The target is a CENP-V/GFA domain-containing protein from Gammaproteobacteria.

Target sequence: MHHFGKCLCGAVRYQISGPITDVIYCHCSQCKKQSGSAFMAFGSVKHTALQISGADSLQSYCASENAERKFCRNCGSTLFWQHCGNYGKTYSCFALGTLDTEFKPQDWQHYYTDDKASWFEIQDGHRQYGTEP

Starting nanobody, numbered sequentially like the target: DVQLVESGGGVVQPGGSLRLSCVASGYTVNEMYVGWYRQAPGKEREKVAHIMPAGFEGYADSAKGRFTISRDESKNTVYLQMNSLRPEDTAAYYCRAEPKTTKGSYWGQGTLVTVSS

The predicted pose of the binder on its target:
Amino acid sequence: MHHFGKCLCGAVRYQISGPITDVIYCHCSQCKKQSGSAFMAFGSVKHTALQISGADSLQSYCASENAERKFCRNCGSTLFWQHCGNYGKTYSCFALGTLDTEFKPQDWQHYYTDDKASWFEIQDGHRQYGTEP
Amino acid sequence: DVQLVESGGGVVQPGGSLRLSCVASGYTVNEMYVGWYRQAPGKEREKVAHIMPAGFEGYADSAKGRFTISRDESKNTVYLQMNSLRPEDTAAYYCRAEPKTTKGSYWGQGTLVTVSS
Repeated sequence: MHHFGKCLCGAVRYQISGPITDVIYCHCSQCKKQSGSAFMAFGSVKHTALQISGADSLQSYCASENAERKFCRNCGSTLFWQHCGNYGKTYSCFALGTLDTEFKPQDWQHYYTDDKASWFEIQDGHRQYGTEP
Repeated sequence: DVQLVESGGGVVQPGGSLRLSCVASGYTVNEMYVGWYRQAPGKEREKVAHIMPAGFEGYADSAKGRFTISRDESKNTVYLQMNSLRPEDTAAYYCRAEPKTTKGSYWGQGTLVTVSS
């Protein structure tokens, strides 16, 4: 399994040498603000399968203690999301929209749909987790 | 069918710690939403913490900084580590699971936590 991607300007590039294990459409408020979209679509890979070139052009932002959000300082492209808990010890997340290689996920899930944008409707039939009690 | 069995509850003094376990059977914990919920006498059940199938954690405000949810796939178990316990944490604690591939939810029978001197 080999995938390649980059930011809009090309300063940050990456390759993936393993399977994309999860595809998640995250509707939480922070992901909406980071992406400027109804949700942030990202894929998960083992961090040992992710190789980054041009890391000098990455900038990080921590809106909360939960995650580090990485983007290109030159063009602004959202690239990575790094969980700060146990998940992040094994996995790294990358923005699906930055892939240059073809990828056809078998499934995906919607997380945190209680925060879904009022102007967007989910119509794909995939599993949704609202996280309400 | 998924079955969930909680354990690890007990009586502790304020400031103490407990670790709750939720052992699952019938489905792998890494393929399920799992949440810890609690219900004190006379109150509605409330979420305390959750872990998504992919592994992302979330916490209620009352639990942040004191409680940690985790899972161990090899034991098919989800844990809730509770530190700095307070009398208001006294409740029956339940785990709830929602598998990725089915729309049902499943509850354990609960484990009692009492925080008192």

All structures and outcomes here are computed predictions, not measurements.

Does changing the binder's methionine 52 to phenylalanine improve recognition of the target? This CDR2 residue rests against the target's Tyr111, Tyr129 and Thr131.

Prediction: No, recognition is essentially unaffected. The ring adds contact with the target's Tyr112, but the binder's Glu57 loses a hydrogen bond to the target's His83, perhaps cancelling the gain. The starting design remains the baseline.

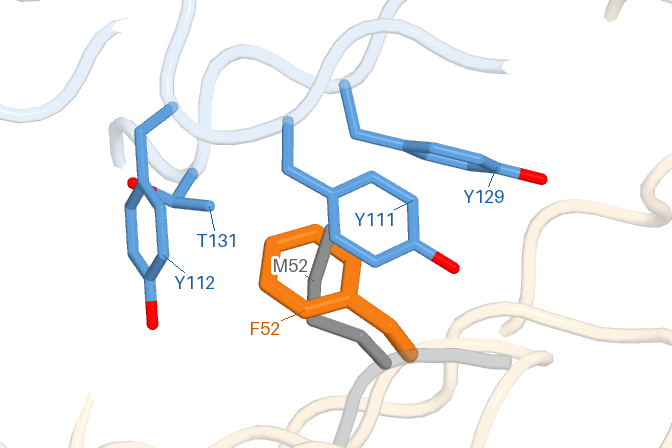
Methionine 52 to phenylalanine beside the target's Tyr111, Tyr112, Tyr129 and Thr131, with the old side chain gray, the new one orange and target residues blue. These views use one predicted model apiece and draw its polar contacts as dashes; the text goes by what most predictions agree on, which may be fewer bonds.

How would proline 53 to threonine change the binder's engagement? This CDR2 proline lies against the target's Tyr111 and Tyr129.

Prediction: Engagement stays about the same. Threonine still touches Tyr129 and hydrogen bonds to the target's Gln109 and Tyr111, which may compensate for losing proline's rigidity. The baseline keeps proline.

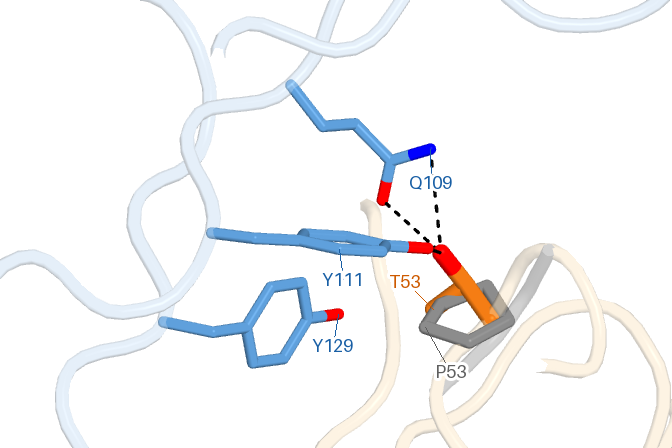
Proline 53 to threonine, with the target's Gln109, Tyr111 and Tyr129.

Is the proline 53 to methionine variant a poorer binder than the baseline? A long, flexible chain replaces the compact ring beside those two target tyrosines.

Prediction: Yes, a far poorer binder. No reliable bound arrangement emerges, so crowding is only a guess at the cause.

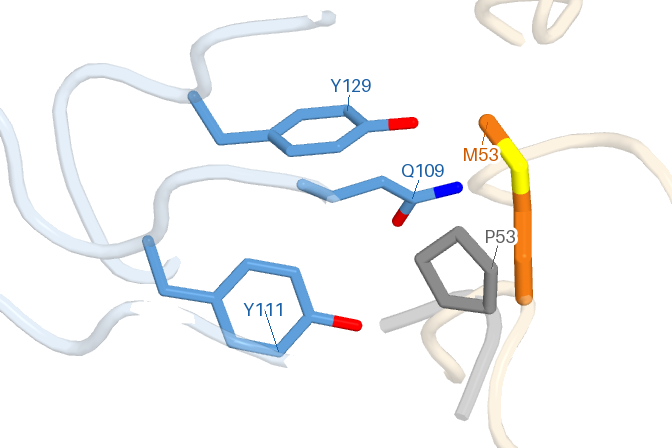
Proline 53 to methionine, near the target's Gln109, Tyr111 and Tyr129.

What does methionine 52 to leucine do to binding? This step returns to the binder residue touching the target's Tyr111, Tyr129 and Thr131.

Prediction: Binding barely changes, and the baseline stands. Like phenylalanine, leucine reaches the target's Tyr112 while the binder's Glu57 loses its hydrogen bond. The site seems to accept several hydrophobic shapes.

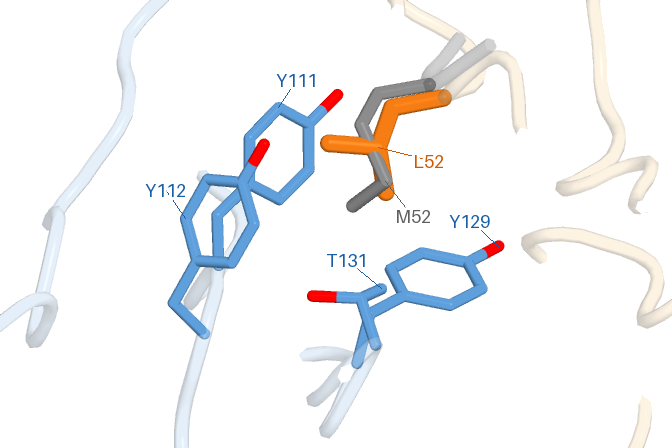
Methionine 52 to leucine, with the target's Tyr111, Tyr112, Tyr129 and Thr131.

Does glutamate 98 to tyrosine, in the binder's CDR3, improve recognition? The glutamate forms a salt bridge with the target's Arg127 and a backbone hydrogen bond to its Tyr129.

Prediction: No, recognition worsens. Tyrosine gives up both links, instead touching and hydrogen bonding to the target's Glu132. Its bulk may shift the fit, since the binder's His50 and Ala54 also lose contacts.

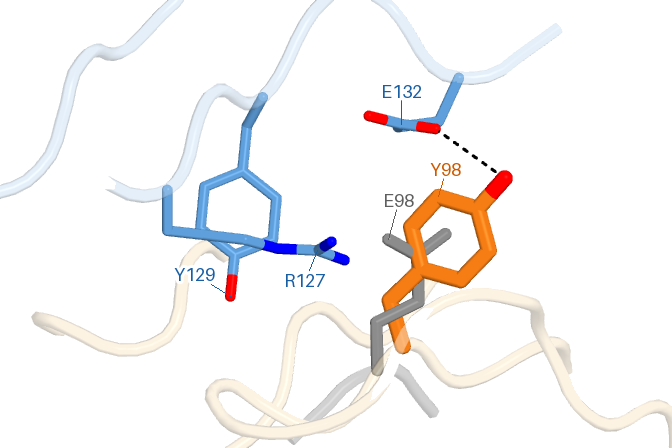
Glutamate 98 to tyrosine, with the target's Arg127, Tyr129 and Glu132.

How would alanine 54 to proline change engagement? This CDR2 alanine touches the target's Asp22 and Tyr111, and its backbone hydrogen bonds to that tyrosine.

Prediction: It weakens engagement sharply. Proline keeps both contacts and adds the target's Tyr87, but the hydrogen bond disappears. The likely reason is that proline has no backbone NH to donate.

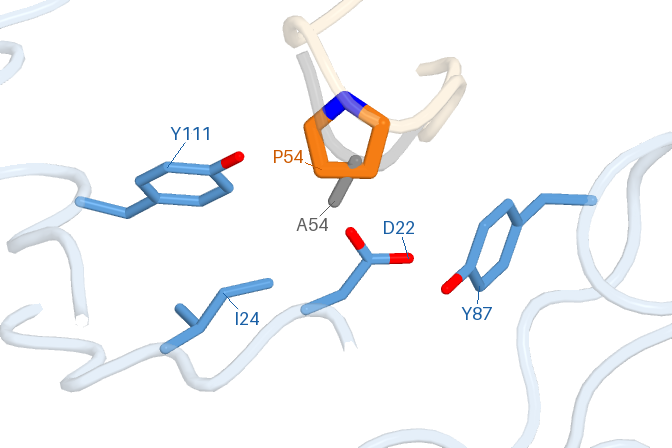
Alanine 54 to proline, with the target's Asp22, Ile24, Tyr87 and Tyr111.

Is the lysine 100 to aspartate variant a poorer binder than the baseline? This CDR3 lysine leans on the target's Gln109.

Prediction: No, it is a better binder and becomes the baseline. Aspartate only grazes the target's Arg127, Gln128 and Tyr129, though a negative charge plausibly suits the arginine's surroundings. The interface also rearranges: the binder's Glu31 and Glu57 gain backbone hydrogen bonds, while its Glu98 loses the salt bridge.

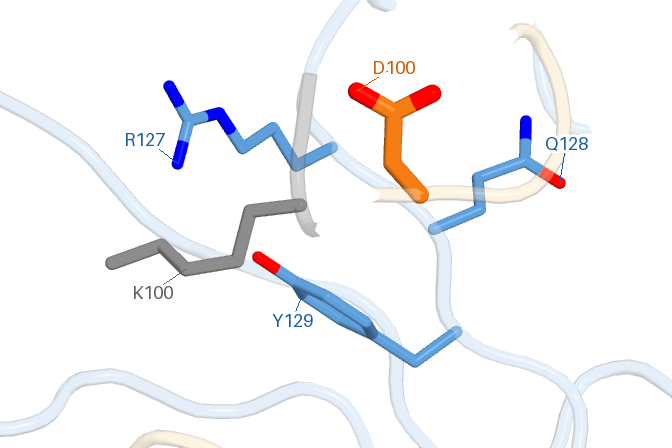
Lysine 100 to aspartate near the target's Arg127, Gln128 and Tyr129, with the old binder laid onto the new pose.

What does proline 53 to valine do to binding? The substitution puts a small, branched hydrophobe where proline meets the target's Tyr111 and Tyr129.

Prediction: It severely impairs binding, leaving no dependable pose. Similarly sized threonine is tolerated, albeit in the starting design, so size is an unlikely explanation. The position may need either proline's rigidity or a hydrogen-bonding group.

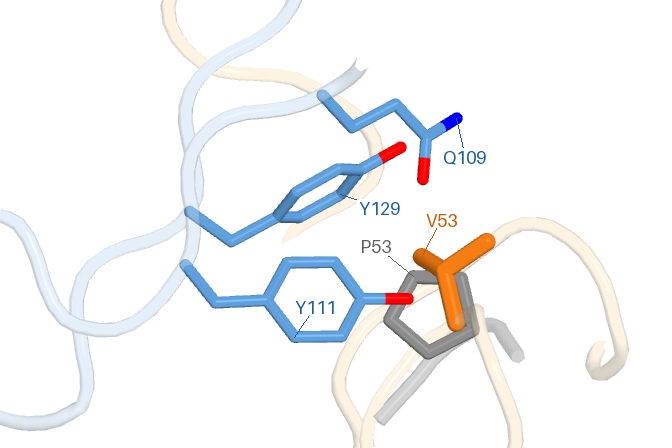
Proline 53 to valine, laid onto the earlier design's pose beside the target's Gln109, Tyr111 and Tyr129.

Does alanine 54 to proline improve recognition now that the binder carries Asp100? Alanine still touches the target's Asp22 and Tyr111, with its backbone bonded to the latter.

Prediction: No, recognition worsens. Proline again gains the target's Tyr87 and forfeits the hydrogen bond. Seeing this in two backgrounds strengthens the case that the bond matters.

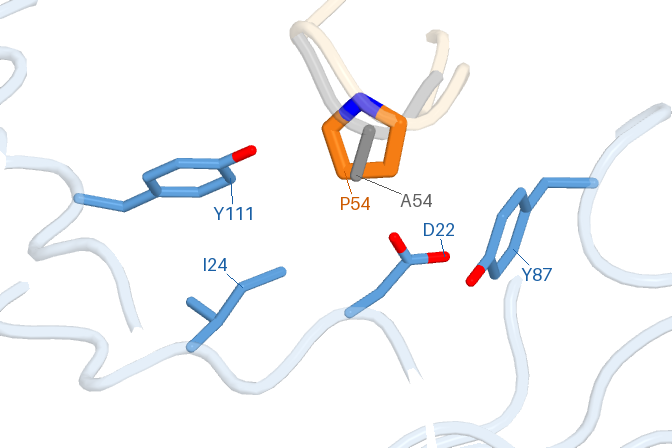
Alanine 54 to proline in the Asp100 design, with the target's Asp22, Ile24, Tyr87 and Tyr111.

How would methionine 52 to phenylalanine change engagement in this baseline? Here methionine touches the target's Tyr111, Tyr112 and Tyr129.

Prediction: It strengthens engagement, and Phe52 joins Asp100 in the baseline. The ring contacts the target's Tyr111, Tyr112 and Thr131, while the binder's Arg96 and Glu98 gain hydrogen bonds to the target's backbone at Glu132 and Thr131, respectively. This substitution is neutral in the starting design, so its benefit apparently depends on the fit that comes with Asp100.

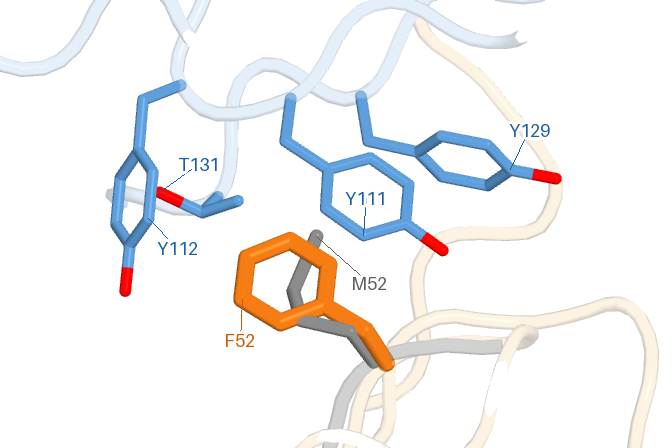
Methionine 52 to phenylalanine in the Asp100 design, with the target's Tyr111, Tyr112, Tyr129 and Thr131.

Is the glutamate 98 to alanine variant a poorer binder than the baseline? The glutamate now lies against the target's Tyr129 and hydrogen bonds to its backbone at Gly130 and Thr131.

Prediction: No, it is a better binder, and Ala98 is carried forward. Alanine scarcely reaches Tyr129, but the binder's Tyr33 regains contact with that ring and its Lys47 hydrogen bonds to Thr131. A small side chain may let this target loop settle closer, consistent with tyrosine's earlier result.

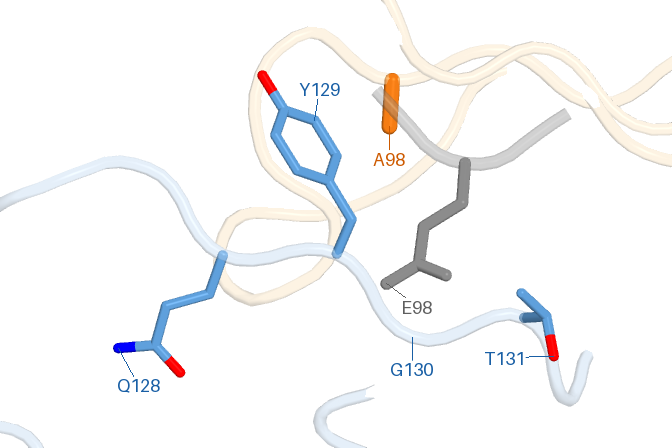
Glutamate 98 to alanine, with the target's Gln128, Tyr129, Gly130 and Thr131.

What does glycine 55 to isoleucine do to binding? This CDR2 glycine only brushes the target's Tyr87.

Prediction: It greatly impairs binding. Isoleucine presses against Tyr87 and makes a backbone hydrogen bond to the target's His83, but the binder's Glu57 loses its own bond to His83 and its contact with the target's Asn86. The loop may need glycine's small size or backbone freedom.

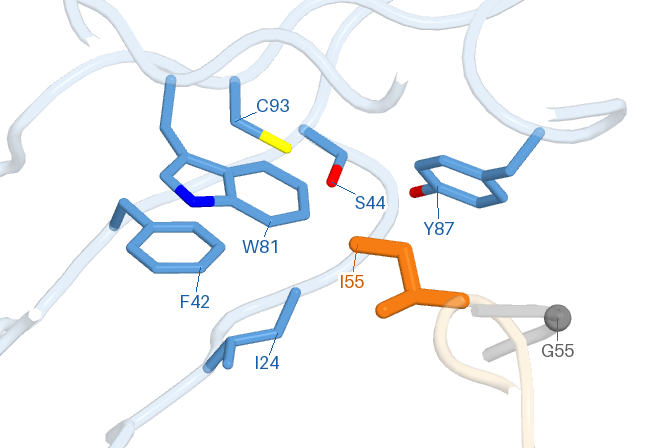
Glycine 55 to isoleucine, with target residues including Ile24, Phe42, Trp81 and Tyr87.

Does tyrosine 33 to aspartate, in the binder's CDR1, improve recognition? The tyrosine sits against the target's Tyr129 and Thr131.

Prediction: No, recognition becomes much worse. Aspartate reaches only Tyr129, and the binder's Glu31 and Asp100 lose links to the target's Arg127. The broad ring probably supports this loop in a way a short, charged group cannot.

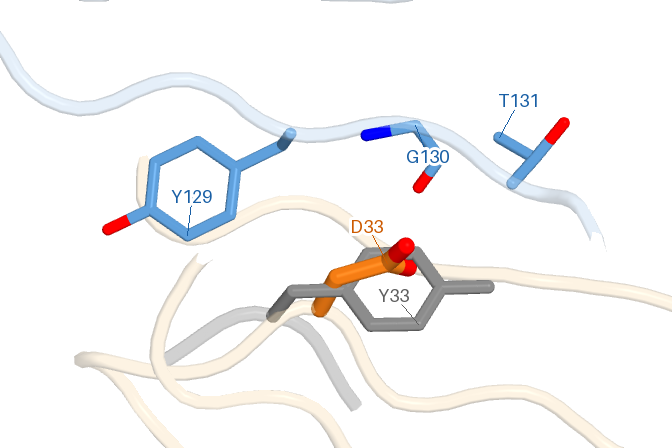
Tyrosine 33 to aspartate, with the target's Tyr129, Gly130 and Thr131.

How would phenylalanine 52 to tryptophan change engagement? In the current baseline, phenylalanine touches the target's Tyr111, Tyr112, Tyr129 and Thr131.

Prediction: It weakens engagement greatly. Tryptophan keeps the tyrosines but loses Thr131, and hydrogen bonds from the binder's Lys47 to Thr131 and His50 to Tyr112 disappear. The double ring seems too large for the site.

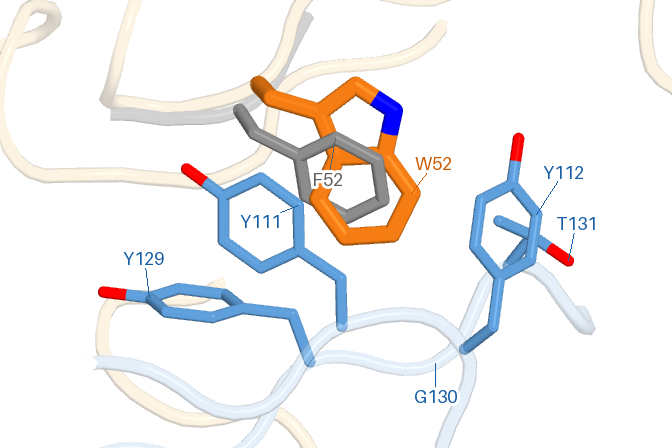
Phenylalanine 52 to tryptophan, with the target's Tyr111, Tyr112, Tyr129 and Thr131.

Is the proline 99 to leucine variant a poorer binder than the baseline? This CDR3 proline hydrogen bonds through its backbone to the target's Tyr129.

Prediction: No, it is roughly equivalent, and proline stays. Leucine preserves the bond, which suggests that the main chain matters more than the side chain here.

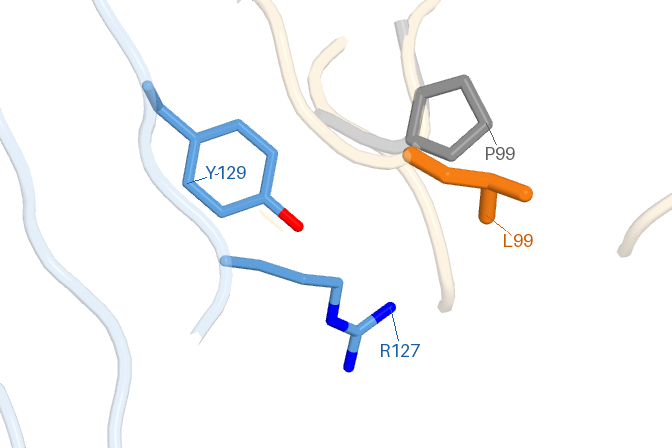
Proline 99 to leucine, with the target's Arg127 and Tyr129.

What does phenylalanine 52 to alanine do to binding? This step removes the binder ring nestled among the target's Tyr111, Tyr112, Tyr129 and Thr131.

Prediction: It strongly impairs binding. Alanine retains only Tyr111, probably leaving a gap, and the binder's Tyr27 and Glu31 lose hydrogen bonds to the target's Arg127.

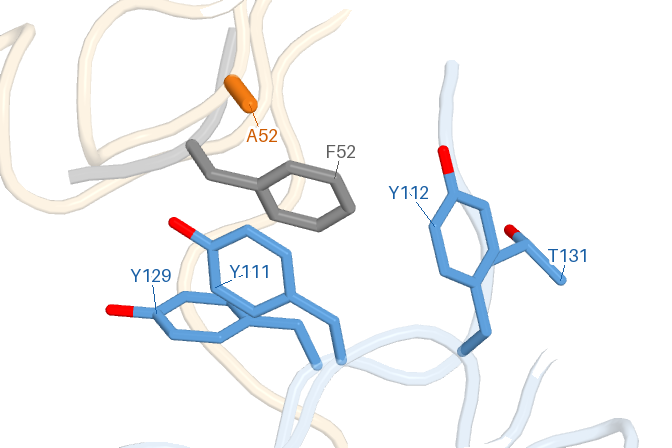
Phenylalanine 52 to alanine, with the target's Tyr111, Tyr112, Tyr129 and Thr131.

Does aspartate 100 to serine improve recognition? The binder's aspartate now rests on the target's Arg127 and hydrogen bonds to the backbone of its Gln128.

Prediction: No, recognition worsens. Serine touches the target's Arg127 and Tyr129 but loses that bond, and the binder's Tyr27 and Glu31 release the arginine. With aspartate outperforming both lysine and serine, negative charge looks useful here.

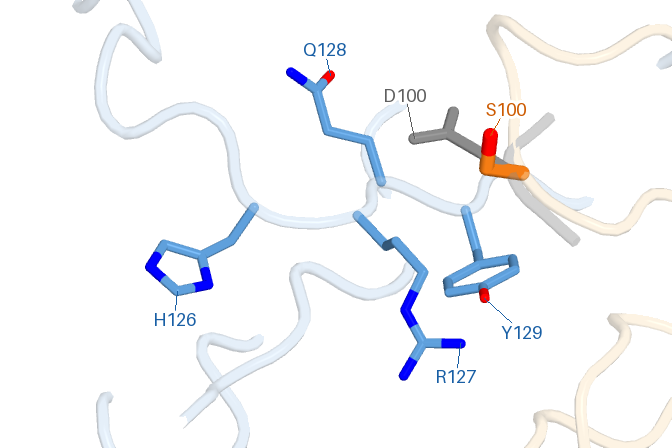
Aspartate 100 to serine, with the target's His126, Arg127, Gln128 and Tyr129.

How would threonine 102 to glutamine change engagement? This CDR3 threonine touches the target's Gln128.

Prediction: Engagement is essentially unchanged, so threonine stays. Glutamine keeps the contact and adds a hydrogen bond to Gln128, which may be worth little when water can supply the same interaction.

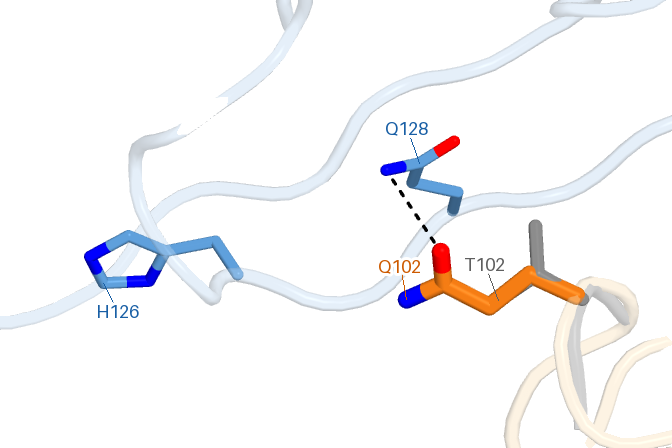
Threonine 102 to glutamine, with the target's His126 and Gln128.

The best design combines methionine 52 to phenylalanine, glutamate 98 to alanine and lysine 100 to aspartate. It is predicted to bind far better than the starting nanobody, with a confidently modelled interface.

Final sequence: DVQLVESGGGVVQPGGSLRLSCVASGYTVNEMYVGWYRQAPGKEREKVAHIFPAGFEGYADSAKGRFTISRDESKNTVYLQMNSLRPEDTAAYYCRAAPDTTKGSYWGQGTLVTVSS

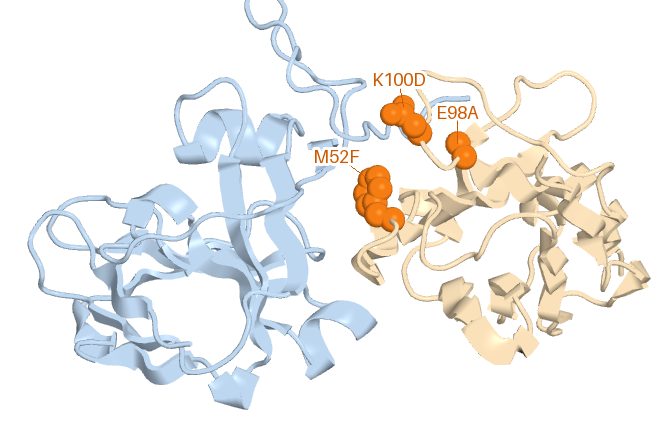
The final complex, with the target pale blue, the binder pale orange and side chains that differ from the start as orange spheres.

The predictions favor a binder that covers the target's Tyr111, Tyr112 and Tyr129 while holding its loop from Arg127 to Pro133. On the binder, that means a medium-to-large hydrophobe at 52, preferably phenylalanine, and tyrosine at 33. CDR2 does best with proline at 53 (threonine is tolerated), a free backbone NH at 54 and glycine at 55. These lead into Phe56 and Glu57, which meet the target around His83 and Tyr87, although no step substitutes either. In CDR3, the predictions favor a small residue at 98 and aspartate at 100, near the target's Arg127, with some latitude at 99 and 102.

They disfavor tryptophan or alanine at 52, methionine or valine at 53, proline at 54, isoleucine at 55, aspartate at 33, tyrosine at 98, and lysine or serine at 100. An added contact seems to help only when the surrounding interface can accommodate it.